The target is a protein from Planctomycetota that contains a gamma-butyrobetaine hydroxylase-like N-terminal domain.

Target sequence: MSDCRPLAIRRCRDGGIEIDWSDGTQSVYSPQFLRDACPCATCREKRTVPTETNPLQVLQPSDVVEMAVSAMEPVGQYAYKIFFSDGHDSGIYTLEYLHELG

The starting binder is an antibody Fv: VH: EVQLVESGGGLVKPGGSLKLSCAASGFTVSKRRMSWVRQSPEKRLEWVAEVLAKSDNTYYPDTLTGRFTISRDNAKNTLYLEMTSLRSEDTAMYYCASPLLGRDYWGQGTLVTVSA VL: DIVMTQSPSSLAVSVGEKVTMSCRSSQSLLFLGGVKNDLAWFQQKPGQSPKMLIYWASKRPSGVPDRFTGSGSGTDFTLTISSVQAEDLAVYYCKQDDMDLTFGGGTKLEIK

Predicted structure:
């Protein structure tokens, strides 16, 4: 298990986050990347299922709401619940997972 | 030991251009957010450019967009600030910085004077 | 943009006196569920580059004397020097780094 801890977390101008780690490195996460990597059961299931075979996916009328991290809430000492501008708040991101993603 | 050394400052006429360098040692510039911060003769501190860790994403204050460009050369472990269309209000000490809570690193600065 | 306002702009005290100075942000600096304020205090001695004294409003980096104390939350923050020393002659800046990087105008501390 990594002994890395966040020393700082800040919001970036693009709506993502930046984490300074105890190992001297920084991780930068765009909001869409972090949203796409949500570890909740529903989001994980969507990632493992192949997309429809239609090469042109027709989107619903675009809700062009720019993706952003709206809040983060600690969950215990080793995770954060992350809130997104699309209303999604089901993901519990462990520090280990965040460091792995970054 | 972490060290940041700025260079390239000097006297330049309004409308001119200048490219500042910041040579880094003791850490890798691509692994950290890097910033340029300037201090006016009135001692006001102002952020002027930022590049994020592990990417080429750059950010600037609205008033400086289009005139200043931050970049880095990871092979040389060096940060740059290219300044164009310089004005007298750009006269300042320019610092390169690598923010880390608990241990910000700042260079000693390089002076830019914009004067007719 | 988040505006950082410092007061007073300057003050003078004798060695051994207690000093407080304030920094106010135009909007709350609480991001992480109300536990962390992304506010730092810097000291700039004459002829030197700025040096961090306090981060997350109240934490001291190693090597910073314990006479320096940061306090406050949300929008109102205070730096306190419990017993001023001659070497504390400097300008003190607050800084926030949430989305934008902005600085206060500074408080100049002079020693009588």
């Amino acid at each position: 298990m990594s002994d890395c801890r966040p020393l700082a977390i800040r919001r970036c101008r693009d709506g993502g986050i930046e984490i300074d780690w105890s190992d001297g490195t920084q991780s930068v996460y765009s909001p869409q990347f972090l949203r796409d990597a949500c570890p909740c059961a529903t989001c994980r299931e969507k990632r493992t299922v192949p997309t429809e075979t239609n090469p042109l996916q027709v989107l619903q009328p675009s809700d062009v709401v720019e993706m952003a991290v709206s809040a983060m809430e600690p969950v215990g000492q080793y995770a954060y619940k992350i809130f997104f501008s699309d209303g999604h708040d089901s993901g519990i991101y462990t520090l280990e997972y965040l460091h792995e993603l970054g | 030991e972490v060290q940041l050394v700025e260079s390239g400052g000097g006297l330049v006429k309004p409308g001119g251009s200048l490219k500042l360098s910041c040579a880094a040692s003791g850490f890798t510039v691509s692994k950290r957010r890097m910033s340029w911060v300037r201090q006016s003769p009135e001692k006001r501190l102002e952020w002027v450019a930022e590049v994020l860790a592990k990417s080429d994403n750059t950010y600037y204050p609205d008033t400086l967009t289009g005139r200043f460009t931050i970049s880095r050369d990871n092979a040389k472990n060096t940060l740059y600030l290219e300044m164009t269309s310089l004005r007298s209000e750009d006269t300042a000490m320019y610092y390169c910085a690598s923010p880390l809570l608990g241990r910000d690193y700042w260079g000693q600065g390089t002076l830019v004077t914009v004067s007719a | 943009d988040i505006v950082m306002t410092q007061s007073p702009s300057s003050l003078a005290v004798s060695v051994g006196e207690k000093v407080t100075m304030s920094c106010r942000s135009s909007q709350s600096l609480l991001f992480l569920g109300g536990v962390k304020n992304d506010l730092a205090w810097f000291q700039q001695k004459p002829g030197q580059s700025p040096k961090m004294l306090i981060y997350w409003a109240s934490k001291r980096p190693s090597g910073v004397p314990d006479r320096f104390t940061g306090s406050g939350s949300g929008t109102d923050f205070t730096l306190t020097i419990s017993s001023v020393q001659a070497e504390d002659l400097a300008v003190y800046y607050c800084k926030q780094d949430d989305m934008d990087l902005t600085f206060g105008g500074g408080t100049k501390l002079e020693i009588k």

The site is made mostly of strands, with nonpolar side chains (Leu7, Ile9, Val28, Met72) alongside basic ones (Arg10, Arg11 and, in a loop, Arg13) and acidic ones (Glu18, Asp20). Binder residues are marked heavy or light and numbered sequentially along each chain, while unmarked residues are the target's. All structures and changes in binding described here come from computer prediction, with nothing measured in the lab. Each variant is made from the baseline, the best design up to that point.

## Variant 1

What happens with heavy R32N, R33K and E50R plus light L32F? Predicted affinity is about the same, and the starting design remains the baseline.

Heavy Lys33 keeps the salt bridge to Glu18, but reversing the charge at heavy 50 removes those to Arg10 and Arg13. Light Asp97 also loses its bridge to Arg10, and heavy Asn32 gives up only faint contacts. Meanwhile, light Phe32 extends the leucine's packing on Ile9 and Met72 to Arg11, Ile17, Val69 and Ala71, which may offset the losses.

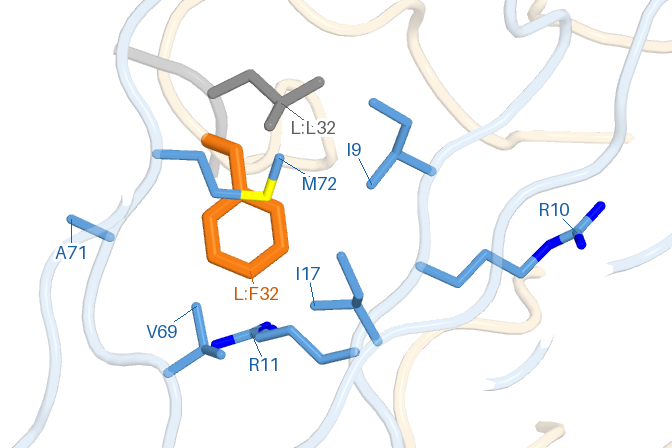
Light L32F with the old side chain in gray, the new one in orange and target residues, including Ile9, Ile17 and Met72, in blue. Only one of the repeated predictions is pictured each time, with dashes for its possible hydrogen bonds; a bond that most other predictions lack is treated as absent in the text.

## Variant 2

How does heavy L52F fare with light D38N, D97F and D100N? The variant is predicted to bind far worse, and the baseline stays.

No reliable pose emerges, so only the old contacts offer clues. Heavy Leu52 rests on Val28, light Asp97 pairs with Arg10, light Asp100 pairs with Arg13, and light Asp38 grazes Arg10. Removing these negative charges together plausibly leaves the arginines poorly matched.

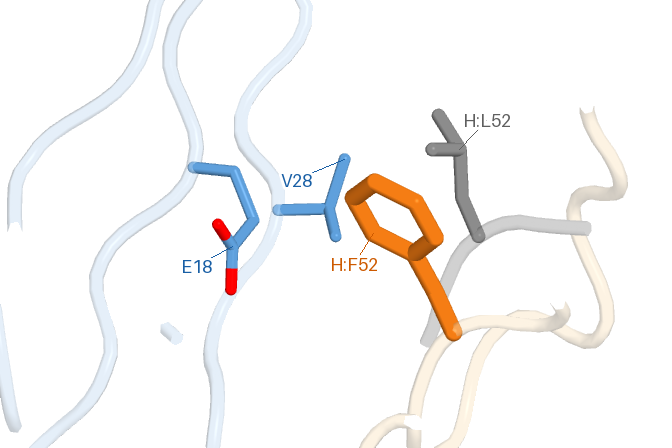
Heavy L52F with target Glu18 and Val28.

## Variant 3

What follows from heavy P99L with light F31Y and D97S? These mutations are predicted to destabilize the complex greatly and are dropped.

The new arrangement is uncertain. In the baseline, heavy Pro99 has no lasting target contact, and light Phe31 lies against Arg11 and Ala71, where tyrosine would add a hydroxyl. Serine at light 97 cannot supply a salt bridge to Arg10, a possible cause of the decline.

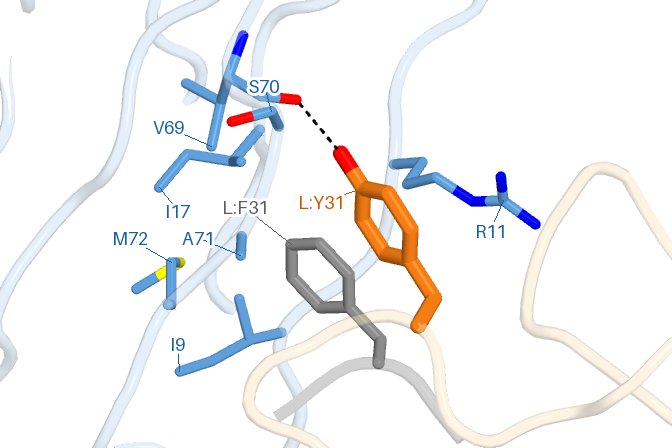
Light F31Y with target residues including Arg11 and Ala71.

## Variant 4

What is the effect of heavy Y59R and L101Y with light F31H and M99E? Predicted affinity is much lower, so the baseline is retained.

The variant has no dependable pose. All the replaced residues provide packing: heavy Tyr59 on Arg13, heavy Leu101 on Ala8, light Phe31 on Arg11 and Ala71, and light Met99 on Arg11. More polar replacements may suit these surfaces poorly, and heavy Arg59 could repel Arg13.

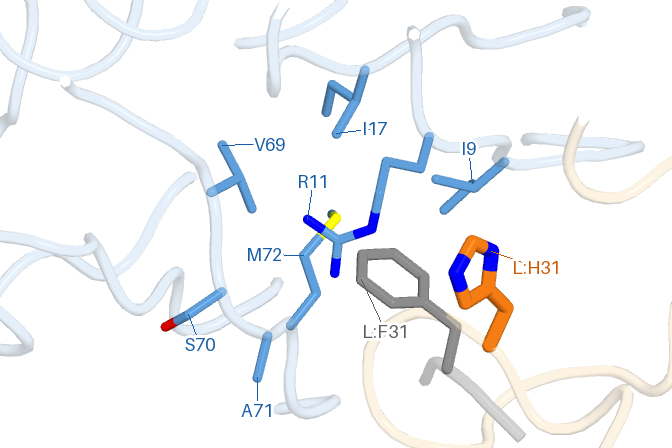
Light F31H with target residues including Arg11, Ala71 and Met72.

## Variant 5

How does the complex respond to heavy A53G with light D38T and D97S? Binding is predicted to be far worse, and none is kept.

With the pose unresolved, the explanation is tentative. Glycine removes the methyl group that heavy Ala53 sets against Gln26, while both light mutations remove negative charge near Arg10.

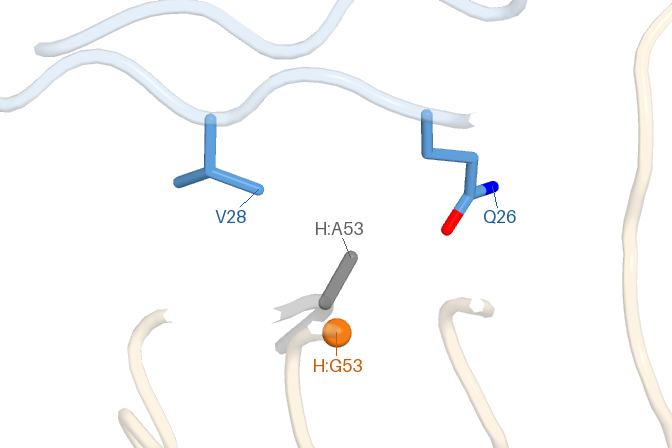
Heavy A53G laid onto the baseline pose, with target Gln26 and Val28.

## Variant 6

What do heavy L100K and light D98E and L101D do together? They are predicted to destabilize the complex severely, leaving the baseline in place.

Again the binder finds no convincing placement. Light Asp98 pairs with Arg11, and glutamate keeps that charge on a longer side chain. Heavy Leu100 only brushes Asp20, as light Leu101 does Arg13. The new charges look complementary, so the contacts do not explain the result.

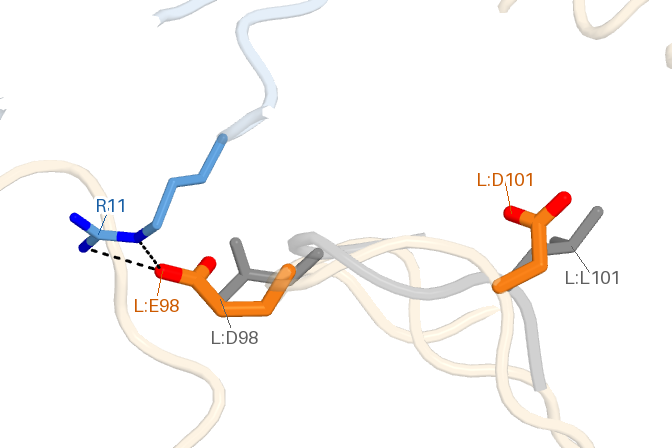
Light D98E and L101D with target Arg11.

## Variant 7

What comes of light F31M, D98N and D100H? Predicted affinity is much higher, and this variant becomes the baseline.

Light Met31 packs on Ala8, whereas the phenylalanine lay against Arg11 and Ala71. Light Asn98 gives up the Arg11 salt bridge, and light His100 trades the bridge to Arg13 for a hydrogen bond. Light Met99 loses its backbone bond with Arg11.

Elsewhere, heavy Leu100 gains packing on Gln26, the heavy Leu101 backbone bonds to Asp20, and heavy Arg103 bonds to the Asp23 backbone. Light Leu32 now forms a backbone hydrogen bond with Ile9, and light Asp38 pairs with Arg10. A better overall fit may outweigh the lost charge pairs, though no single mutation can be credited.

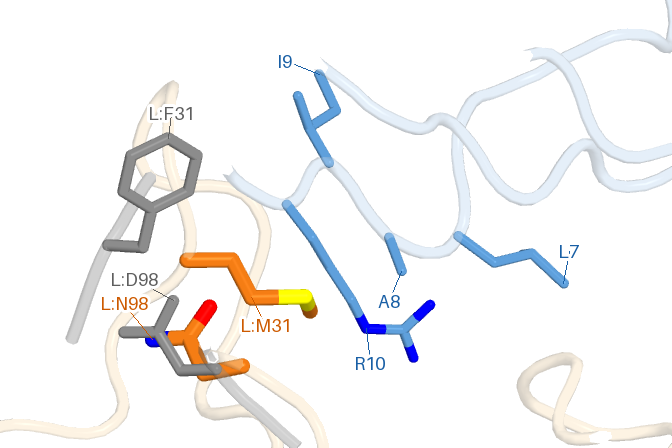
Light F31M and D98N with target Leu7, Ala8, Ile9 and Arg10, the old binder laid onto the new pose.

## Variant 8

Where do heavy L101P and light L32H, V35P and N98D lead? The variant is predicted to bind much worse and is set aside.

Light Leu32 covers Ile9, Arg11, Ala71 and Met72, but histidine retains only Ala71 and loses the backbone bond to Ile9. Light Pro35 also loses the valine's hold on Ile9. Heavy Pro101 still touches Leu7 and Ala8 but, lacking a backbone NH, no longer bonds to Asp20. Light Asp98 restores the Arg11 salt bridge, which is apparently too little to compensate.

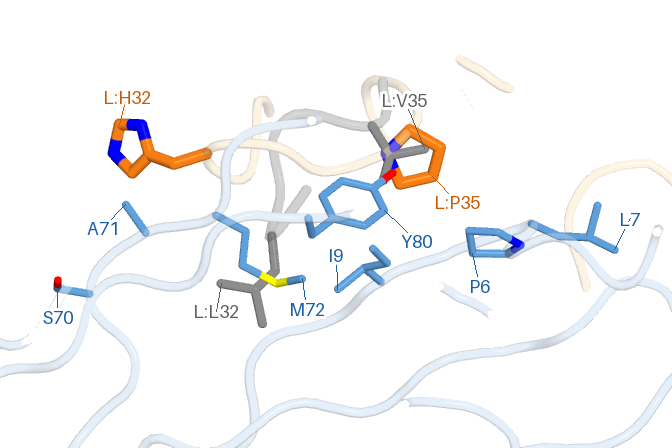
Light L32H and V35P with target residues including Ile9, Ala71 and Met72, the old binder laid onto the new pose.

## Variant 9

What results from light L32E, V35T and D38E? Predicted affinity falls sharply, so the baseline is unchanged.

The pose shifts, although light Glu38 preserves the salt bridge to Arg10. Light Glu32 only skims Ala71 and Met72, and light Thr35 scarcely reaches Ile9. Charged and polar groups probably make poor substitutes for hydrocarbon on this nonpolar patch.

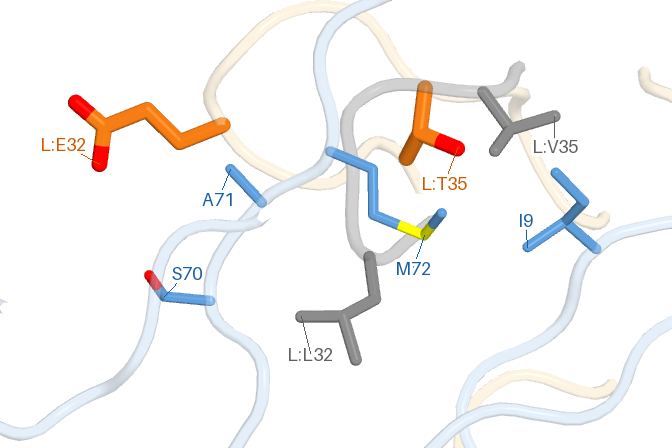
Light L32E and V35T with target Ile9, Ser70, Ala71 and Met72, the old binder laid onto the new pose.

## Variant 10

How do heavy N57F, L100Y and L101Y affect the complex? They are predicted to destabilize it and are not carried forward.

Heavy Tyr100 keeps the leucine's packing and adds hydrogen bonds to the backbone of Trp21 and Gly24. Heavy Tyr101 stays on Leu7 but leaves Ala8, and heavy Phe57 loses a faint contact with Asp14. Heavy Arg103 also lets go of Asp23, and light Leu32 stops packing on Ile9. The bulkier rings may gain local contacts at their neighbors' expense.

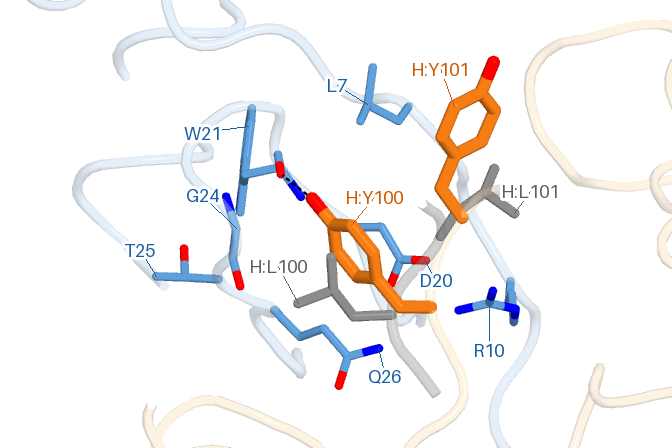
Heavy L100Y and L101Y with target residues including Leu7, Asp20, Trp21 and Gly24.

## Variant 11

What happens when heavy L52I and Y59F join light L32I and V35T? The variant is predicted to bind worse, and the baseline stands.

Heavy Ile52 hardly reaches Val28, which leucine packs against, and heavy Phe59 loses the tyrosine's contact with Arg13. Light Ile32 keeps its packing on Ile9 but loses the backbone bond, along with Ala71 and Met72. Light Thr35 leaves Ile9. Even conservative mutations can thin out packing, suggesting that shape matters as well as hydrophobicity.

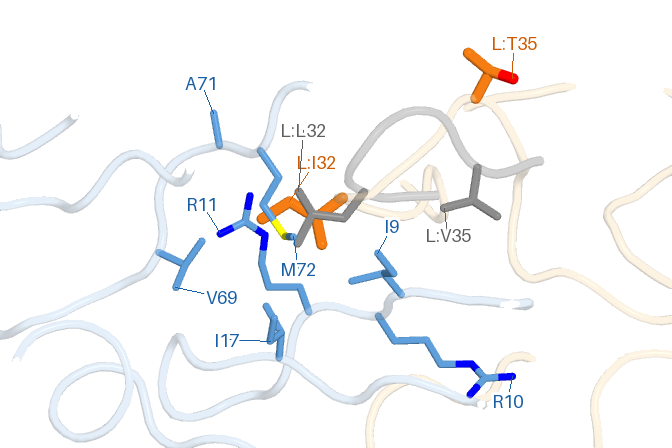
Light L32I and V35T with target residues including Ile9, Ala71 and Met72.

## Variant 12

How does the binder fare with heavy L52Q, A53P, P99T and G102L? The set is predicted to stabilize the complex, making this the new baseline.

Heavy Gln52 largely releases Val28, but heavy Pro53 packs there more closely than alanine does. Heavy Leu102 reaches Leu7, where glycine has no side chain to offer. Heavy Thr99 loses a backbone bond to Gln26, while heavy Arg32 gains packing on Gln26, a salt bridge to Asp20 and a bond to the Gly24 backbone. The gains presumably outweigh the losses, but their individual shares are unknown.

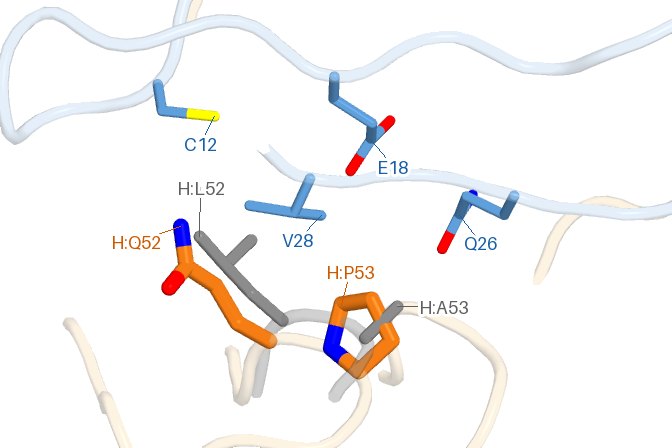
Heavy L52Q and A53P with target Cys12, Glu18, Gln26 and Val28.

## Variant 13

What is the outcome of heavy L102P with light L32P and D38V? Predicted affinity is far lower, and the mutations are discarded.

No trustworthy pose is found. Prolines replace heavy Leu102, which packs on Leu7, and light Leu32, which covers the Ile9 patch and bonds to its backbone. Proline is short and cannot donate a backbone hydrogen bond, while light Val38 cannot pair with Arg10. Any of these could contribute.

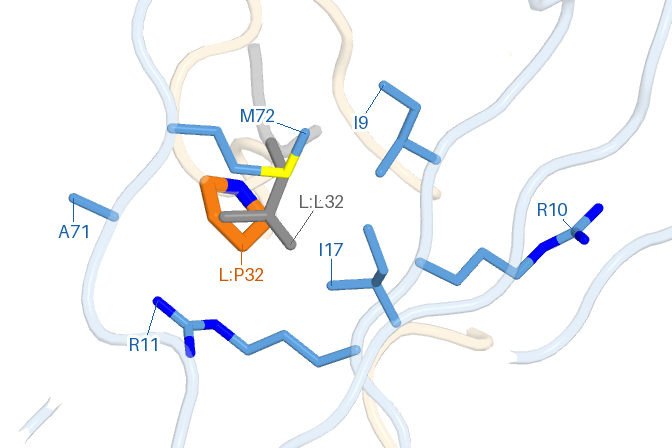
Light L32P with target residues including Ile9, Ile17 and Met72.

## Variant 14

What do heavy Y59V and L102E bring with light G33R? Much worse binding is predicted, so the baseline holds.

The new contacts cannot be established. Valine may be too short to replace heavy Tyr59 on Arg13, and heavy Glu102 would put a charge near Leu7. Light Gly33 bonds backbone to backbone with Met72, a close approach that arginine might obstruct.

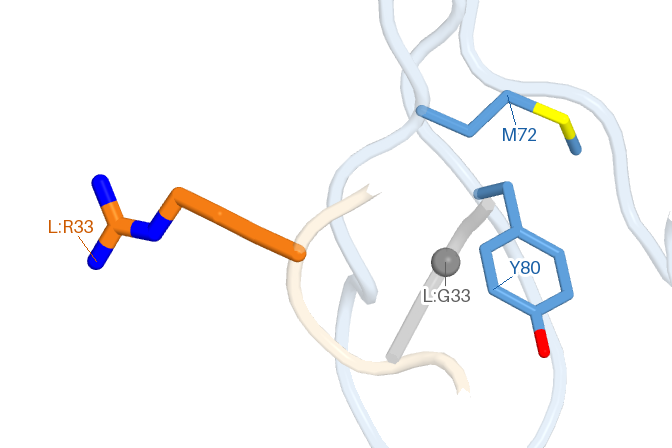
Light G33R laid onto the baseline pose, with target Met72 and Tyr80.

## Variant 15

How does heavy Q52M combine with light D97W and H100S? The combination is predicted to destabilize the complex strongly and is not adopted.

The pose is again unreliable. Heavy Gln52 has only glancing contacts to lose. Light Trp97, however, replaces Arg10's charged partner with a bulky ring, and light Ser100 may be too small to match histidine's packing and hydrogen bond with Arg13.

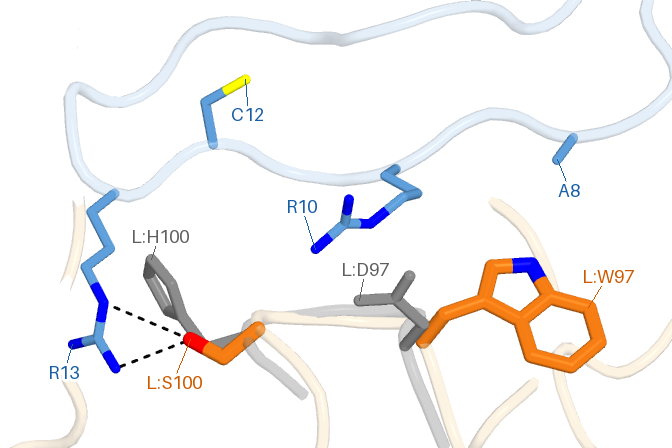
Light D97W and H100S with target Ala8, Arg10, Cys12 and Arg13.

## What the target favors

The best design is variant 12, which combines light F31M, D98N and D100H with heavy L52Q, A53P, P99T and G102L. It has a confidently modelled interface and is predicted to bind far better than the starting antibody.

Its sequences are: VH: EVQLVESGGGLVKPGGSLKLSCAASGFTVSKRRMSWVRQSPEKRLEWVAEVQPKSDNTYYPDTLTGRFTISRDNAKNTLYLEMTSLRSEDTAMYYCASTLLLRDYWGQGTLVTVSA VL: DIVMTQSPSSLAVSVGEKVTMSCRSSQSLLMLGGVKNDLAWFQQKPGQSPKMLIYWASKRPSGVPDRFTGSGSGTDFTLTISSVQAEDLAVYYCKQDNMHLTFGGGTKLEIK

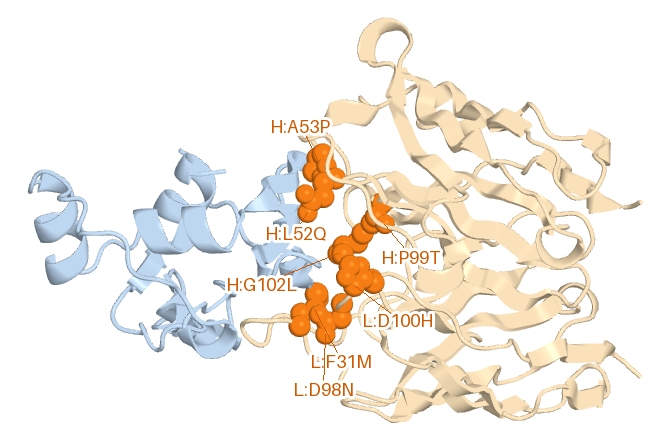
The whole final complex, with the target in pale blue, the binder in pale orange and side chains that differ from the start as orange spheres.

Because every variant combines mutations, the preferences at single positions are inferences. The predictions favor nonpolar side chains against Ala8, Ile9, Ile17, Ala71 and Met72, supplied by light Met31, Leu32 and Val35, with light Gly33 lying close against the Met72 backbone. Phenylalanine appears tolerated at light 32, whereas variants with histidine, glutamate, proline or isoleucine there are predicted to bind worse. Heavy Leu102 on Leu7 and heavy Pro53 on Val28 extend the nonpolar packing.

The predictions also favor acidic partners for Arg10, at light Asp38 and Asp97, and basic partners for Asp20 and Glu18, at heavy Arg32 and Arg33. Arg11 and Arg13 are well served by packing and hydrogen bonds from neutral residues: light Asn98, Met99 and His100, and heavy Tyr59.

The changes to avoid, on these predictions, are replacing light Asp97, bringing polar groups onto the Ile9 patch, placing proline where a backbone NH bonds to the target, and adding charge pairs at the cost of packing.